Scientist: How does a binder cover an exposed greasy patch while satisfying the mixed charges around it? That is the problem on this stress responsive A/B barrel domain protein from Eubacteriales, and the starting design is an 86-residue minibinder.

Target: MVKHIVCYKFKDNSRENLDRATAALLSMRFNVPQVLSVEAGADFVGSARSYDLALAVTLKSREDLEEYQKNEFHCKEVKPVMHELTEKSVSVDFEFDQA

Starting binder: GRRRLSERERRKRAYKRAILERELQQLERAQDLLKRARAAGDPQLAAEVEEFVAIMRRIMESLREELRDDDFYEEFWPRLDRILRR

Predicted complex (target, then binder):
Amino acid sequence: MVKHIVCYKFKDNSRENLDRATAALLSMRFNVPQVLSVEAGADFVGSARSYDLALAVTLKSREDLEEYQKNEFHCKEVKPVMHELTEKSVSVDFEFDQA
Amino acid sequence: GRRRLSERERRKRAYKRAILERELQQLERAQDLLKRARAAGDPQLAAEVEEFVAIMRRIMESLREELRDDDFYEEFWPRLDRILRR
């Protein structure tokens, strides 16, 4: 299993913009075949090192992560929304065993 | 003289209608998926779909408020209500 984690910093973290981004990210669960699960949520701590919204995607393998990154829906329907709303992001990809 | 919609304004309205149609179709598919997830006893998928529907409800209600006085979009709101009642 692979976990794909992204933390986003928004240009404007209004509720409206956070909702738009969250909906776009969650929609990948139903539109990207490689996505086994998706979680997305706005930060509630707001510390000096906090970002505004986190994404966690579960995929079967590194190969499926590559296919996810190339996926037409992800590239054409999700990435443009995230690029419009966010100023920067950081990511981690790691392997794990499902229990 | 009377104001006519420019080509730019016509394109914006057509684009916005296309987005509304797409979002309503996606929401309808999500409600259908929710029903199937509950029937199959898949609570994780059901929770994921419920979260998506809740957020889409907020987005669509905000759009309804923004567009409430524009008859160009009036047909979408009864359809939205039917989908969300399911």

Colleague: Initially, the binder's second helix lies along the target's helical stretch from D19 to F30, with binder F52 in the middle and salt bridges toward the edges. All the structures and binding effects here are computed, and none has been tested by experiment.

Scientist: Does E51F, in the second helix, make the binder hold more tightly or more loosely?

Colleague: Neither; it is predicted to bind about as well. Glutamate already rests against the target's L26, and phenylalanine meets that same residue without finding another partner. The start remains the working design.

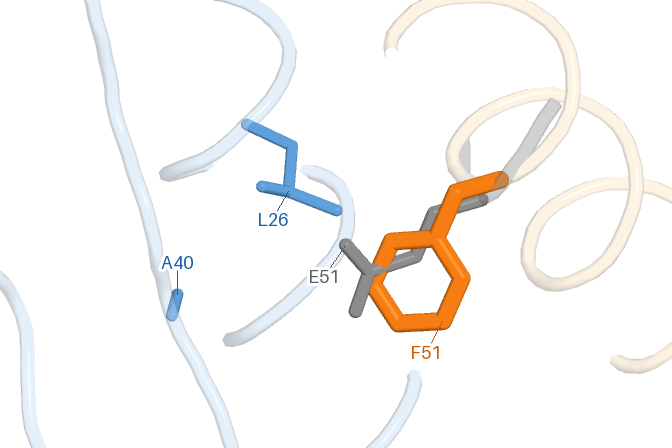
E51F near target L26 and A40, with the old side chain gray, the new one orange and target residues blue. In every panel, a dashed line is a polar contact in that particular model; the text goes by what most predictions agree on, which may be fewer bonds.

Scientist: Would I19E, in the first helix, leave it binding any differently?

Colleague: Yes, more strongly in the prediction. Isoleucine has no lasting contact with the target, whereas glutamate forms a salt bridge with target R20, a plausible source of the gain. Binder E48 also settles against target R29. I19E enters the working design.

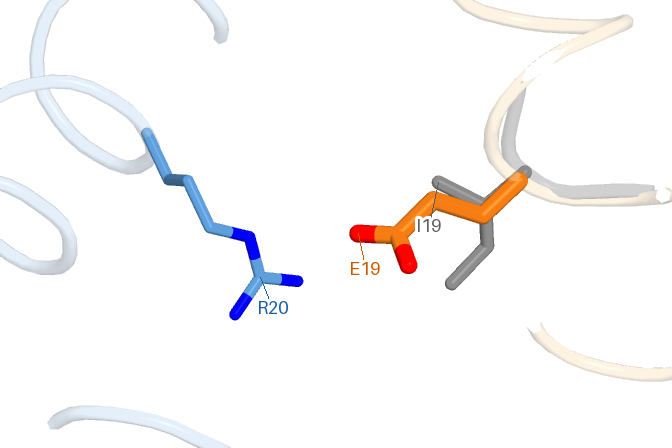
I19E beside target R20, with the old binder superimposed on the new pose.

Scientist: Is I55V, in the second helix, something I'd regret ordering?

Colleague: Not really; predicted binding is unchanged. Isoleucine touches the target's D19 and T22, and valine keeps both and adds A23. The smaller branched side chain seems sufficient, but the edit isn't carried forward here.

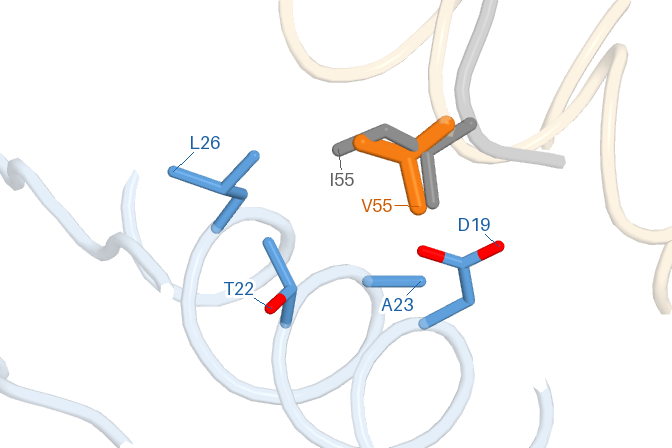
I55V among target D19, T22, A23 and L26.

Scientist: Any binding penalty from I59V, one turn along?

Colleague: None is predicted, and no bonus either. Valine keeps the contact with target D19 and adds R20. Binder R22 pairs with target E77 and binder F52 reaches target L26, while binder E48 loses its packing against target R29. These shifts apparently amount to little, and I59 stays.

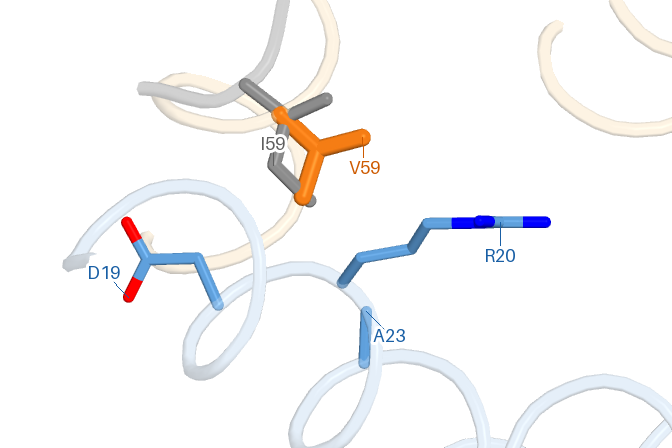
I59V near target D19, R20 and A23.

Scientist: Tell me whether R22K with R29K, both in the first helix, leaves it binding better or worse.

Colleague: Better, as modeled. Neither arginine holds a steady contact in the working design. Binder K22 now forms a salt bridge with target E77, while binder K29 lies against target F30 and hydrogen-bonds to its backbone and to target N31. Binder Q26 gains a hydrogen bond to target N31 and contact with target F73, and binder A30 meets target F30.

The second helix gives up some packing at E48 and V49. The lysines may let the first helix sit more snugly, though their contributions can't be separated. Both join the working design.

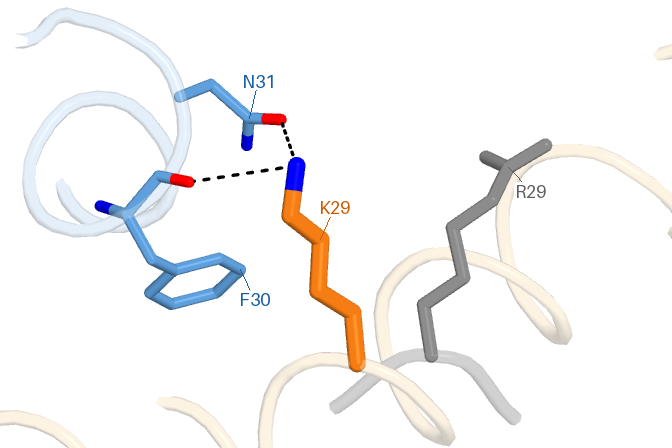
R29K beside target F30 and N31.

Scientist: With E51F and F52W together, is the hold tighter or looser?

Colleague: Looser, by prediction. Position 51 still touches target L26. Tryptophan retains phenylalanine's contacts with target A23, L26, S27 and F30 and adds a hydrogen bond to the A23 backbone, but binder K29 no longer lies against target F30. Since E51F alone was neutral earlier, I suspect the larger ring at 52, though it isn't tested by itself. Neither edit is kept.

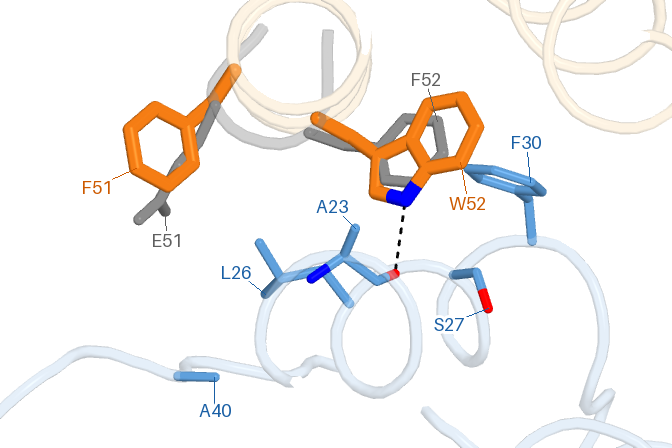
F52W and E51F with target A23, L26, S27, F30 and A40.

Scientist: Would Q26D in the first helix, with M56Q in the second, make any difference?

Colleague: Yes, predicted binding is far weaker. The shorter, charged aspartate loses glutamine's contacts with target N31 and F73. At 56, glutamine only grazes target A23, which methionine sat against. Binder K22 also loses its salt bridge, and binder K29 its packing with target F30 and bond to target N31. Either edit could be responsible, and both are dropped.

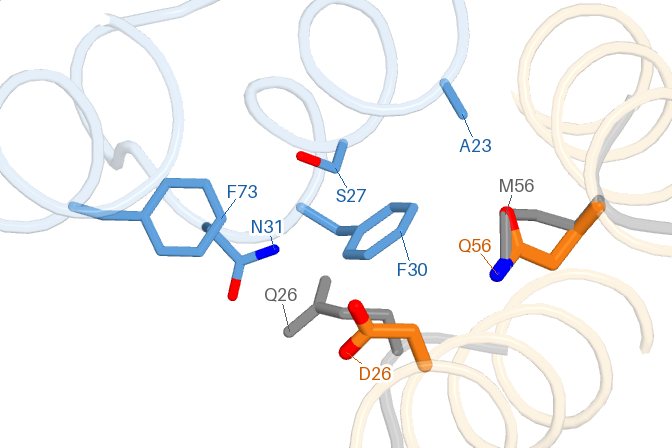
Q26D and M56Q near target A23, S27, F30, N31 and F73.

Scientist: Would I regret ordering K29R with E48K?

Colleague: Probably; predicted binding gets much worse. The model can't place the binder reliably, so there are no new contacts to read. The edits remove binder K29, with its bonds to target F30 and N31, and put a positive charge where binder E48 paired with target R29. Earlier designs docked with arginine at 29, which makes repulsion at 48 the likelier cause, though not an isolated one. The working design stands.

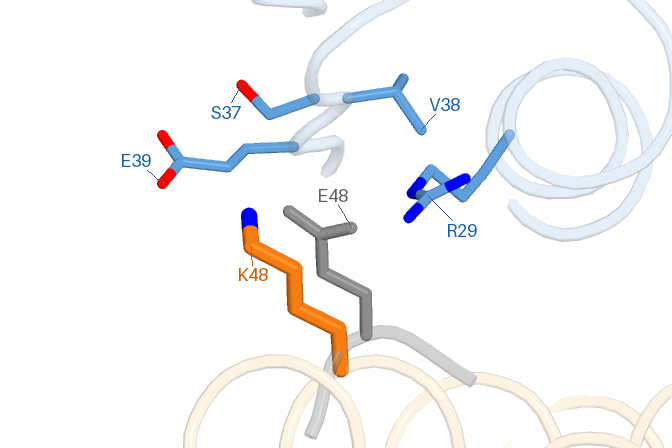
E48K near target R29, S37, V38 and E39.

Scientist: Does E51M carry a binding penalty?

Colleague: No predicted penalty, and no bonus. Methionine leans on target L26 just as glutamate and phenylalanine do, so a large hydrophobic side chain seems to buy nothing here. It isn't adopted.

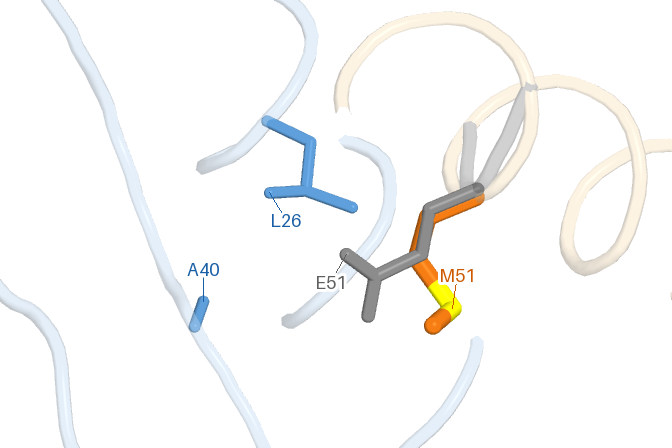
E51M near target L26 and A40.

Scientist: Is binding better or worse with Q26L and F52N?

Colleague: Far worse in the prediction, with no trustworthy docked arrangement. Leucine can't make glutamine's hydrogen bond to target N31, and the small, polar asparagine is a poor substitute for a ring spanning target A23, L26, S27 and F30. Both losses could matter, and neither edit stays.

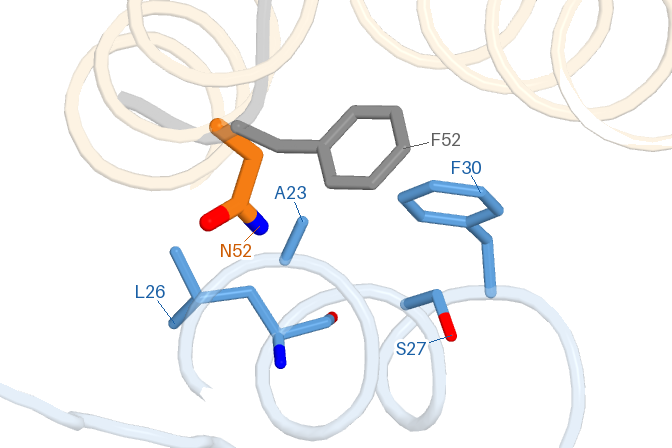
F52N with target A23, L26, S27 and F30, the variant superimposed on the earlier design's pose.

Scientist: And F52D alone: tighter or looser?

Colleague: Much looser, as computed, and again the binder has no dependable placement. This time position 52 is isolated. Aspartate removes the ring and would put a charge against the greasy patch around target L26 and F30, where shedding its water is probably costly. F52 stays.

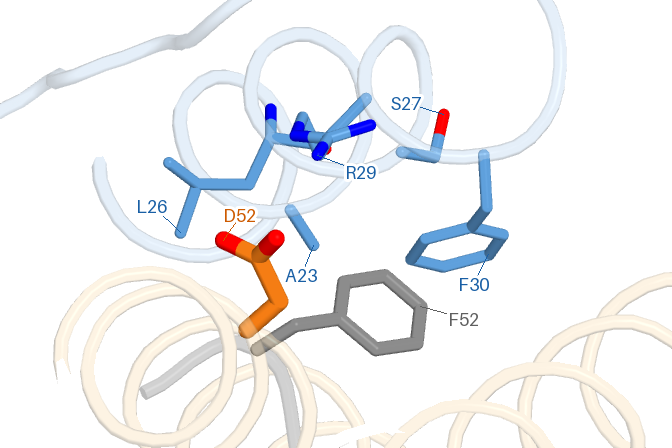
F52D with target A23, L26, S27, R29 and F30, the variant superimposed on the earlier design's pose.

Scientist: Would Q26A with F52L change how it binds?

Colleague: Yes, it is expected to bind more weakly. Alanine loses the contacts with target N31 and F73, while leucine keeps target A23, S27 and F30 but misses L26. Binder L45 and V49 gain contact with target F30 as binder K29 and A30 lose their packing there, and K29 also lets go of target N31. Staying hydrophobic at 52 may soften the damage, but position 26 changes too. Both edits are left behind.

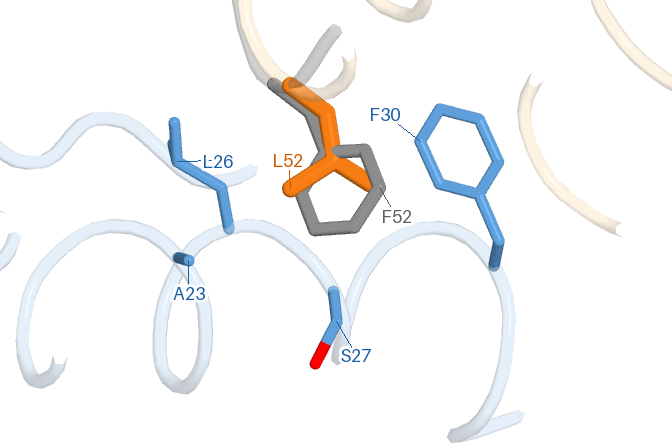
F52L among target A23, L26, S27 and F30.

Scientist: Is E51A with I55V an order I'd regret?

Colleague: No, the pair improves predicted binding. Alanine hardly reaches target L26, and valine again adds target A23 to D19 and T22. Binder E48 now nestles against target R29 and hydrogen-bonds to the backbone of target V38, while binder R58 loses contact with target R15. Smaller side chains may let the helix settle closer. I55V alone was neutral in an earlier design, but E51A is never tested alone, so the credit belongs to the pair. Both enter the working design.

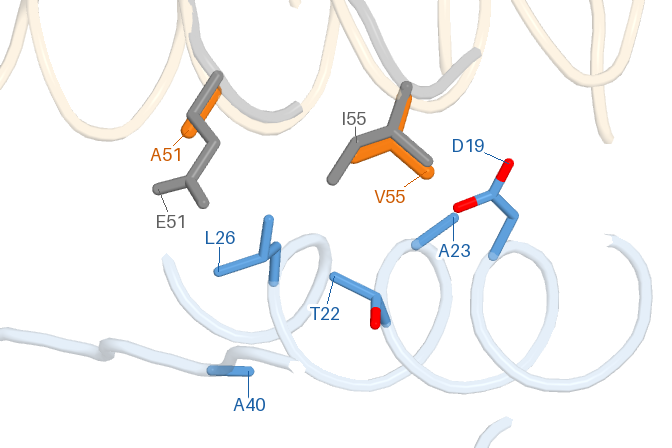
I55V and E51A near target D19, T22, A23, L26 and A40.

Scientist: Any penalty from E48G?

Colleague: Yes, a large predicted penalty. Glutamate lies against target R29 and S37, forms a salt bridge with that arginine and hydrogen-bonds to the target's V38 backbone. Glycine keeps none of this and also tends to destabilize helices. The binder shifts, and its K22, Q26 and K29 each lose a polar contact, suggesting that E48 holds the whole arrangement in register. E48 stays.

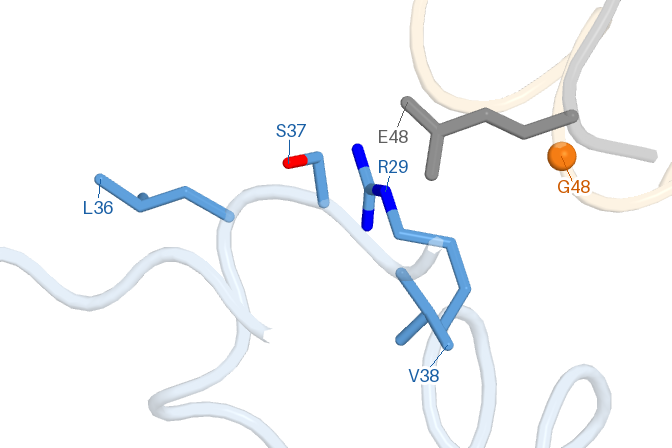
E48G beside target R29, L36, S37 and V38.

Scientist: Does E66K, farther along the second helix, leave binding better or worse?

Colleague: Neither; predicted binding looks about equal. Glutamate has no steady partner, and lysine forms a salt bridge with target E16. An ion pair at the rim may gain little over contact with water. The edit isn't kept.

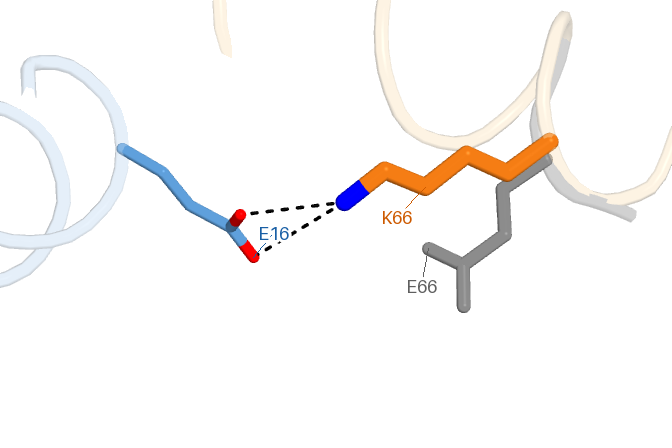
E66K beside target E16.

Scientist: Does V49L, in the second helix, tighten or loosen the hold?

Colleague: It tightens it, in the prediction. Valine makes no steady contact in the working design, while the longer leucine reaches target F30, probably covering more of that exposed ring. V49L is carried forward.

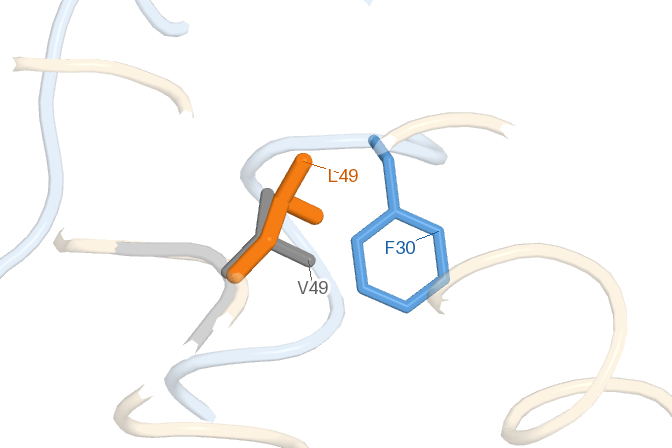
V49L beside target F30.

Scientist: Which design comes out best overall?

Colleague: That one, combining I19E, R22K, R29K, V49L, E51A and I55V. It is predicted to bind far better than the start, and its interface is modeled with confidence. In this complex, though, binder E23 rather than E19 pairs with target R20.

Final binder: GRRRLSERERRKRAYKRAELEKELQQLEKAQDLLKRARAAGDPQLAAELEAFVAVMRRIMESLREELRDDDFYEEFWPRLDRILRR

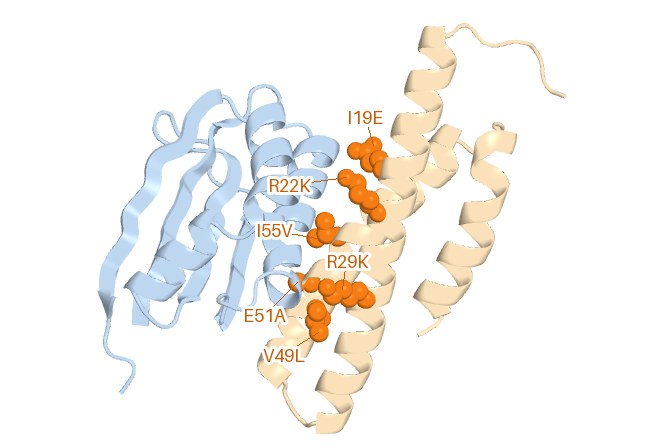
The whole final complex, with the target pale blue, the binder pale orange and side chains that differ from the start as orange spheres.

Scientist: So what does this target want from a binder?

Colleague: The predictions favor a hydrophobic center, with phenylalanine at binder position 52 and the binder's A30, L33 and L49 gathered around target F30. Nearby, they favor small side chains at 51 and 55 together, while binder M56 and I59 cover the target's helix around A23 and D19.

Around that center, they favor glutamate at binder 48 for target R29 and the V38 backbone, lysines at binder 22 and 29 for target E77, F30 and N31, and an acid on the first helix for target R20. Glutamine at binder 26 looks worth keeping for target N31, though it is only ever changed alongside another residue.

They argue against charge at 52 and against removing the acid at 48. Every other replacement tried at 52 also fares worse, always in a paired edit. Extra bulk at 51 and a rim salt bridge from 66 bring no predicted benefit.